Designing a minibinder against a Brevibacterium nucleotidyl transferase domain

The binder covers a surface where a helix with exposed hydrophobic side chains lies beside acidic strands and a loop. This surface belongs to a polymerase nucleotidyl transferase domain-containing protein from Brevibacterium. All structures and binding effects described here are computed, and none is measured.

Target sequence: MRSEAESEMLRLVRSHASELIDSLAELGGRDISVFGSVARGEDGPDSDVDLLVDLDESVGLFRLLEMRAVAEQILGRKVDVIPRRDLKAEVLEAALLDEYRL

Starting binder, 71 residues: MSEEELDLDVDEVMELFYKKRDKLREKYGDDGDELLEMIYSFLRSLKRRKKKIPPDELKKKLREILKIINE

In silico complex, binder last:
């Protein structure tokens, strides 16, 4: 049975999903999901929003920093943008169990 | 005691970044404070996640940051 009292932060992210998708795609980021404490409904007031993304091959550090900044501007909170390749395989598997795909 | 071949430690990169911050701020002009904050925040994220990141990817990101510091 799913709780309908889901995280306010997850609702916020969902309400901006189209803008996040479009803005990150312009920077080379695709297949965006929320994971971590926000996706599990375990976030607190100081929690970052953790986003999983796939990156085009050409995306370097400055583009990743831009993705973080754009996502923070859209959501009004601290955001960590984490490429799937930056997670060890077992860590990625665990994240995918709880992810909320945008 | 890992097979880590990393020349780079996140803490060492953070310390070097701190030592070079004034030069970086001047180099990037009006955007310098914002860029420094973005890089520092990213380094803190890497430090928190370092055991969760494949060593090659962590090394790659630290090397990219060092390029910025040493330019």
């Amino acid at each position: 049975m799913r709780s309908e009292a889901e995280s306010e932060m997850l609702r916020l992210v969902r309400s901006h999903a189209s803008e996040l998708i479009d803005s990150l795609a312009e920077l080379g980021g695709r297949d965006i999901s929320v994971f971590g404490s926000v996706a599990r409904g375990e976030d607190g007031p100081d929690s970052d929003v953790d986003l999983l993304v796939d990156l085009d091959e050409s995306v370097g550090l400055f583009r990743l920093l831009e993705m973080r900044a754009v996502a923070e501007q859209i959501l009004g909170r601290k955001v960590d943008v984490i490429p799937r390749r930056d997670l060890k395989a077992e860590v990625l598997e665990a994240a995918l169990l709880d992810e909320y795909r945008l | 005691m890992s097979e880590e071949e990393l020349d780079l430690d996140v803490d060492e990169v953070m310390e070097l970044f701190y030592k070079k911050r004034d030069k970086l701020r001047e180099k990037y002009g009006d955007d310098g404070d914002e860029l420094l904050e973005m890089i520092y925040s990213f380094l803190r994220s890497l430090k928190r996640r370092k055991k969760k990141i494949p060593p090659d990817e962590l090394k790659k990101k630290l090397r990219e940051i060092l390029k910025i510091i040493n330019e």

The binder makes contact through helix 2, helix 3 and the loop between them. Each step mutates the template, meaning the best design so far, which changes only when a variant improves on it.

Step 1. What happens with F42H in helix 2 and K60Y and K61Q in helix 3?

Prediction: Computed binding goes down sharply, and no reliable complex emerges. In the template, Phe42 rests against target Leu61, Leu64, Leu65 and Arg68, Lys60 sits near the like-charged target Arg85, and Lys61 forms a salt bridge with target Asp86. Losing hydrophobic packing and a charge pair together may be too much, but the mutations cannot be judged separately.

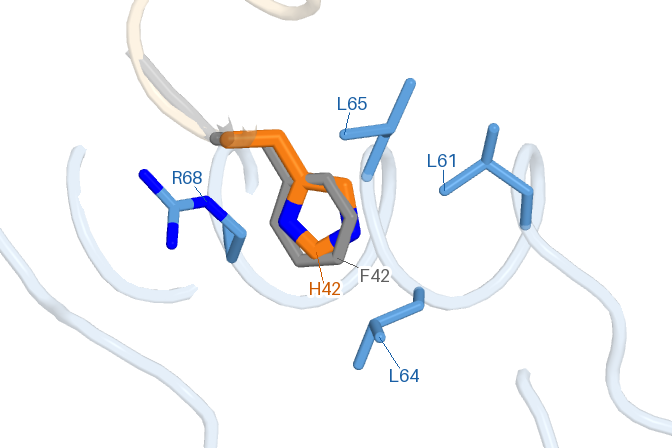
F42H overlaid on the earlier pose by target Leu61, Leu64, Leu65 and Arg68, with the old side chain gray, the new orange and the target blue. These views use one predicted model apiece and draw its polar contacts as dashes; the text counts only contacts that most of the models share.

Step 2. How does the binder fare with S41K in helix 2 and E57M and K61R in helix 3?

Prediction: Predicted affinity rises, and this becomes the template. Ser41 hydrogen-bonded to target Arg68, whereas the longer Lys41 lies along it and pairs with target Glu72. Met57 gives up the glutamate's salt bridge to target Arg85 but packs against both it and target Asp86, probably easing repulsion from the latter. Arg61 keeps the bridge to that aspartate.

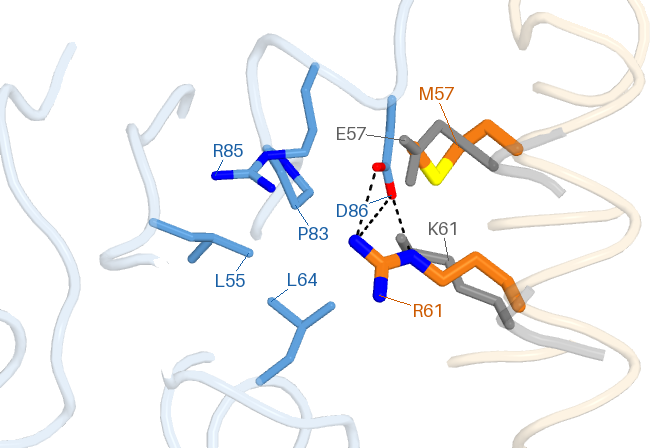
K61R and E57M with target Leu64, Arg85 and Asp86.

Step 3. What follows from K52D and I53D, where helix 2 meets the loop, plus I65V in helix 3?

Prediction: Predicted affinity falls steeply, leaving the binder's placement uncertain. Lys52 made a backbone hydrogen bond with target Lys88 and packed against target Val91. Ile53 grazed target Asp86, which could repel an aspartate there. Valine may also be too short to replace Ile65 against target Leu61.

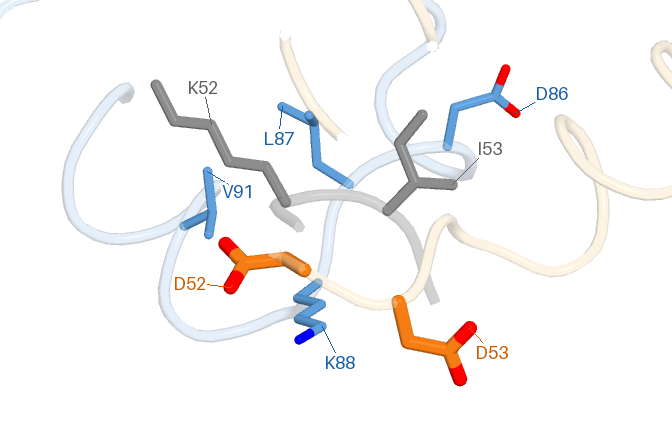
K52D and I53D overlaid on the earlier pose by target Asp86, Lys88 and Val91.

Step 4. What do M57H and R61F do in helix 3?

Prediction: Computed binding drops a long way, with no trustworthy docking. Phenylalanine cannot reproduce Arg61's salt bridge to target Asp86, and histidine may fit less easily than flexible Met57 against target Arg85 and Asp86.

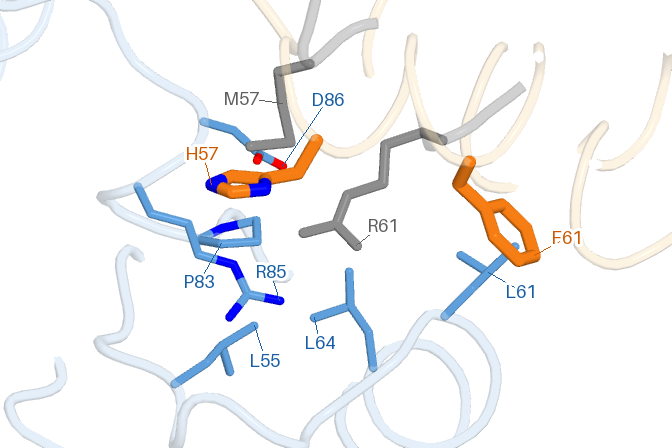
R61F and M57H with target Leu64, Arg85 and Asp86.

Step 5. How does helix 2 respond to M38Y, I39W and K52I?

Prediction: There is a large fall in predicted affinity, and the binding mode is unresolved. Met38 lay against target Leu65 and Ile39 brushed it, so larger rings could crowd that spot. Branched isoleucine might also disturb the backbone bond from position 52 to target Lys88.

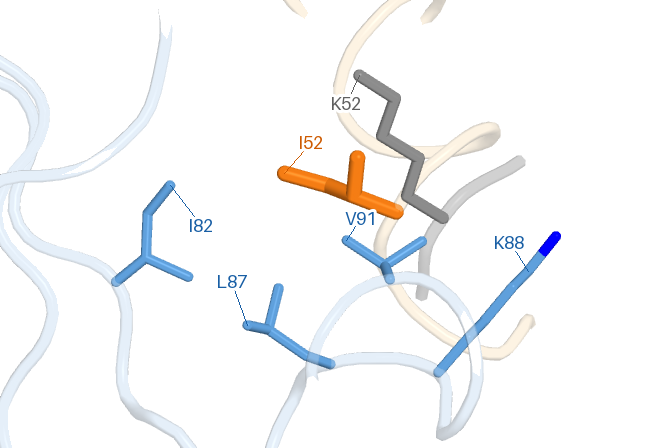
K52I with target Ile82, Lys88 and Val91.

Step 6. What is the effect of R49V and K52R, both in helix 2?

Prediction: Computed binding holds about level, so the template stays. Arg49 bridged to target Asp50 and Asp80, while Val49 only packs against target Asp80 and Ile82. Arg52 keeps the lysine's contacts and adds a bridge to target Asp50, which may compensate.

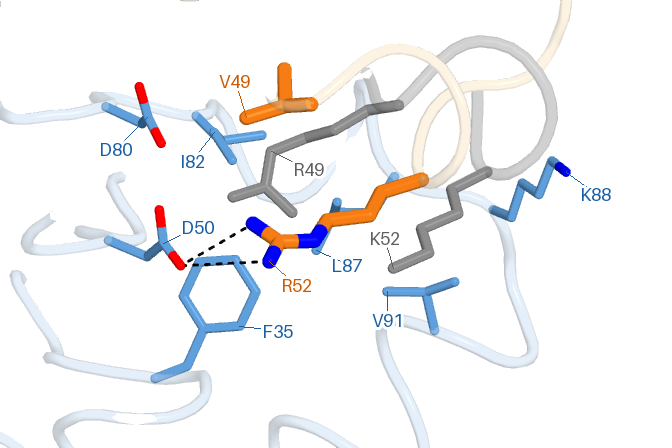
K52R and R49V with target Asp50, Asp80, Ile82 and Lys88.

Step 7. What comes of F42I in helix 2 with I65Y and I68V in helix 3?

Prediction: Predicted affinity falls far, and the complex cannot be modelled with confidence. Phe42, Ile65 and Ile68 together covered target Leu61, Phe62, Leu64 and Leu65. The replacements are largely hydrophobic too, which suggests that shape matters on this patch.

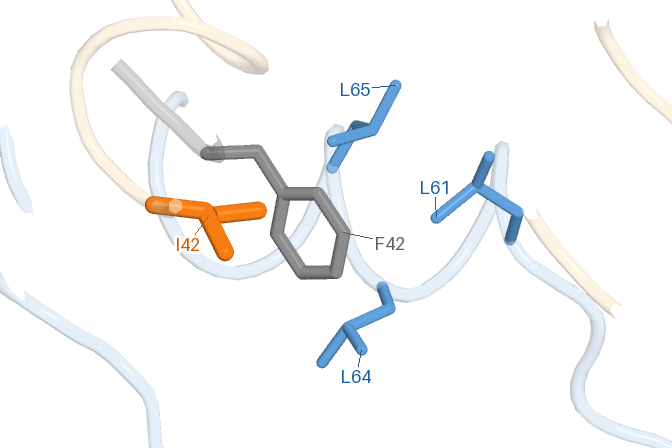
F42I overlaid on the earlier pose by target Leu61, Leu64 and Leu65.

Step 8. Where do R48K in helix 2 and I65V and I68T in helix 3 lead?

Prediction: Computed binding goes down heavily, without a dependable pose. Arg48 paired with target Asp48, Asp50 and Asp80, a cluster that lysine's compact charged tip may span poorly. The other mutations shorten the side chains facing target Leu61 and Phe62, and threonine adds polarity there.

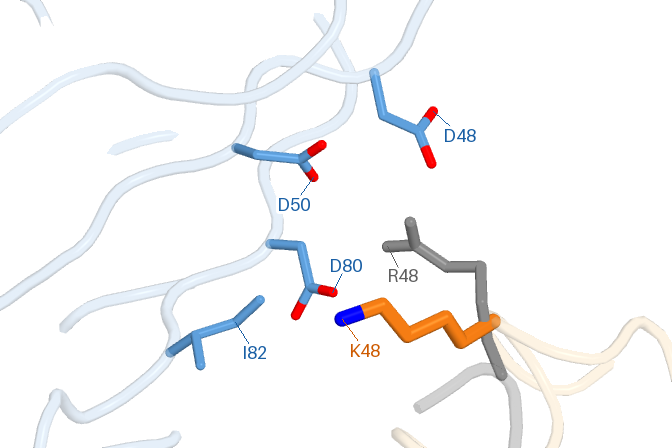
R48K with target Asp48, Asp50 and Asp80.

Step 9. What do F42Y and K52W bring to helix 2?

Prediction: Predicted affinity falls. Tyr42 meets the same target leucines as Phe42. Trp52 retains the lysine's contacts and also reaches target Phe35 and Ile82, while binder Met57 slips off target Arg85. These contacts do not clearly explain the decline.

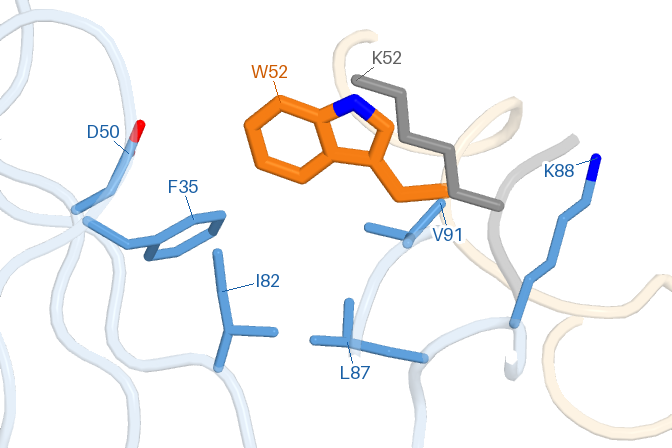
K52W with target Phe35, Ile82, Lys88 and Val91.

Step 10. What happens when helix 2 takes L35Y, K41Y and R48H?

Prediction: Computed binding goes down. Tyr35 loses the leucine's contact with target Phe62, Tyr41 stays on target Arg68 but loses the bridge to target Glu72, and His48 lets go of the target's aspartates. Binder Arg44 picks up target Asp48, apparently too little to offset this.

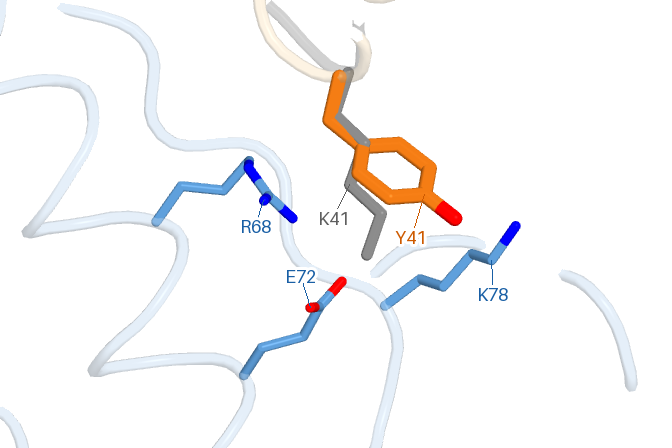
K41Y with target Arg68, Glu72 and Lys78.

Step 11. What results from K52E at the end of helix 2, P54A in the loop and I68V in helix 3?

Prediction: Computed binding goes up, giving a new template. Pro54 packed against target Leu87 and Lys88. Ala54 instead makes a backbone hydrogen bond with target Asp86, plausibly through the amide hydrogen that proline lacks, and binder Ile53 settles against that aspartate. Glu52 and Val68 keep their predecessors' contacts. The loop may explain the gain, though no variant isolates it.

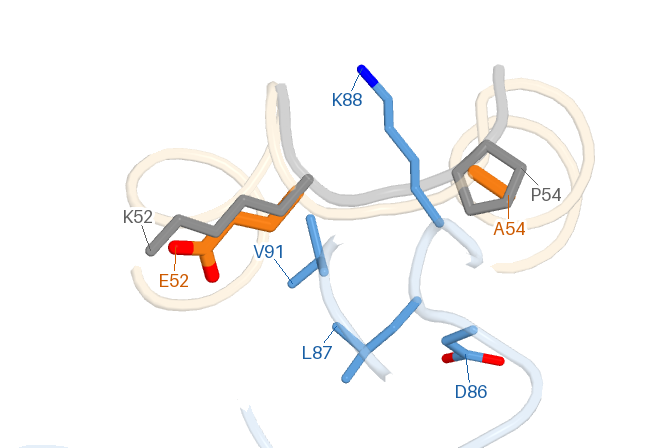
K52E and P54A with target Asp86, Leu87, Lys88 and Val91.

Step 12. How do E34R and F42H play out in helix 2?

Prediction: Predicted affinity rises, and both mutations join the template. Glu34 had no lasting contact, while Arg34 forms a salt bridge with target Glu66. His42 keeps only target Leu65 among the phenylalanine's partners, and binder Val68 now also reaches target Leu61. The new charge pair may outweigh the lost packing. F42H also appeared in step 1, so its effect seems to depend on what accompanies it.

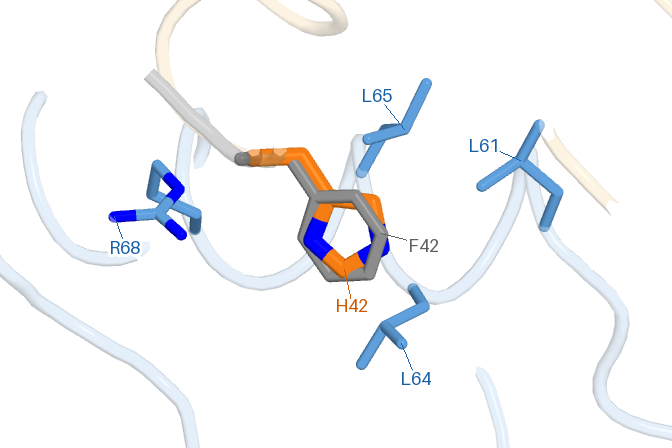
F42H with target Leu61, Leu64, Leu65 and Arg68.

Step 13. What about E15A, K51D and E64Q, in helices 1, 2 and 3 respectively?

Prediction: Predicted affinity barely moves, and the template is kept. Position 15 stays out of the interface. Asp51, like Lys51, hydrogen-bonds through its backbone to target Lys88, which presumably makes the charge reversal tolerable. Gln64 rests on target Leu61 as the glutamate did.

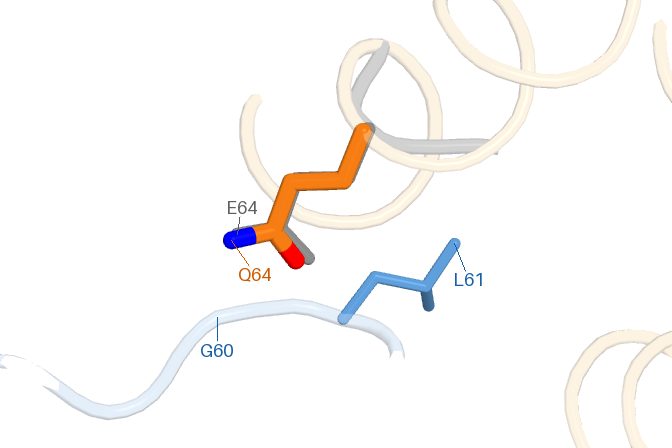
E64Q with target Gly60 and Leu61.

Step 14. What do S2P and D7Q near the N-terminus do alongside E26K in helix 1?

Prediction: Computed binding is essentially unchanged, as is the template. None of these positions holds a contact with the target before or after.

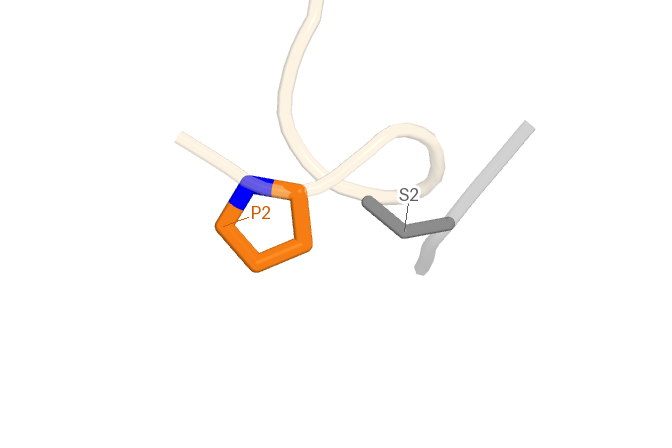
S2P with the old binder overlaid on the new pose and no target residue near enough to draw.

Step 15. What is the result of Y28H, K51R and E64D, one in each helix?

Prediction: Predicted affinity stays about the same, and nothing is carried forward. His28 only skims target Phe62, as the tyrosine did, and Arg51 preserves the backbone bond to target Lys88. The shorter Asp64 nearly loses touch with target Leu61, suggesting that this packing contributes little.

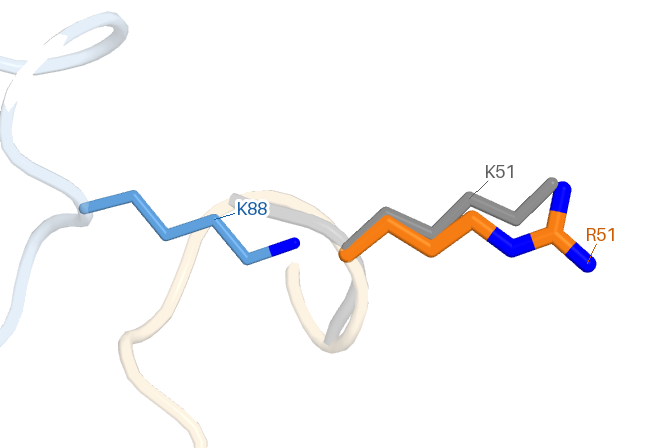
K51R with target Lys88.

Step 16. How does helix 3 take K60Y and E64Q?

Prediction: Computed binding shows no clear shift, so the template stands. Tyr60 removes the positive charge near target Arg85 but makes no stable contact, and Gln64 still lies against target Leu61. That repulsion was probably minor.

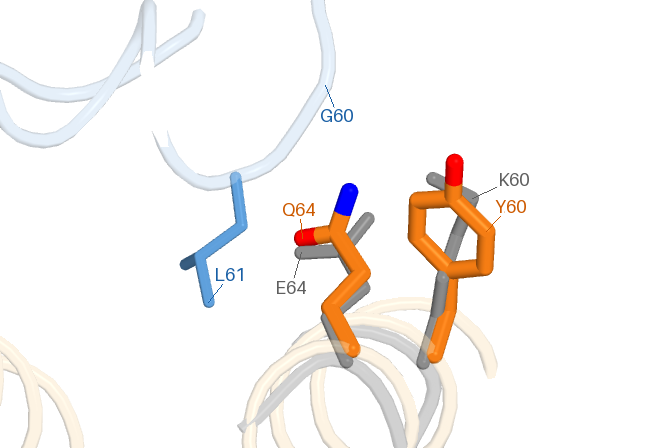
E64Q and K60Y with target Gly60 and Leu61.

Step 17. What follows from K23H and K27L in helix 1 with E64Q in helix 3?

Prediction: Predicted affinity remains level, and the template is retained. Positions 23 and 27 do not engage the target in either form, and Gln64 preserves the contact with target Leu61.

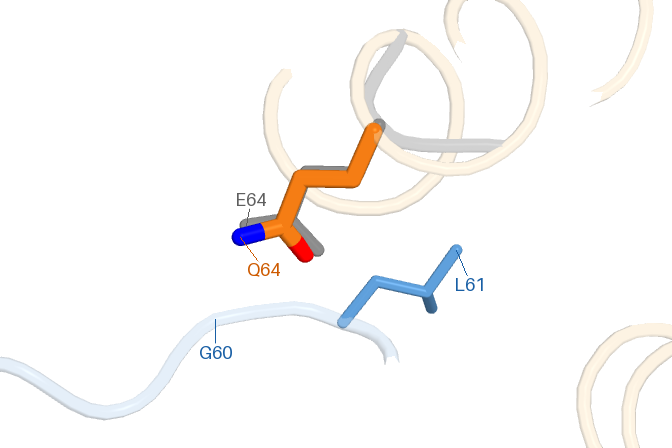
E64Q with target Gly60 and Leu61.

The best design is the template from step 12, carrying E34R, S41K, F42H, K52E, P54A, E57M, K61R and I68V. Its predicted affinity is far above that of the starting binder, and its interface is modelled with confidence.

Final binder: MSEEELDLDVDEVMELFYKKRDKLREKYGDDGDRLLEMIYKHLRSLKRRKKEIAPDMLKKRLREILKVINE

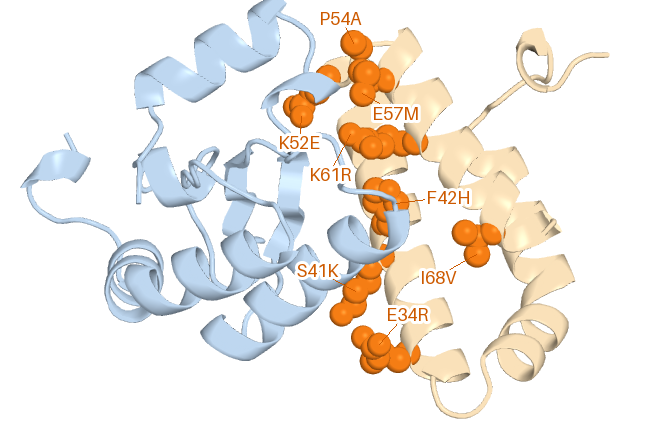
The final complex, with the target pale blue, the binder pale orange and side chains that differ from the start as orange spheres.

The predictions favor a hydrophobic center edged with positive charge. Binder Leu35, Met38, Ile65 and Val68 cover target Leu61, Phe62 and Leu65, with histidine or phenylalanine at 42. Long basic side chains suit the target's acids: binder Arg34 meets Glu66, Lys41 meets Glu72, Arg48 and Arg49 meet the Asp48, Asp50 and Asp80 cluster, and Arg61 meets Asp86. Methionine at 57 fits against target Arg85 and Asp86. Binder positions 51, 52 and 54 hold the target loop through backbone bonds, with alanine favored at 54 and either charge tolerated at 51 and 52.

The predictions argue against replacing Ile65, Arg48 or the positive charge at 61, and against bulky rings at 35, 38 or 39. Every variant with such a change has lower computed binding, although each also carries other mutations. The changes tried in helix 1 and at the N-terminus make little predicted difference.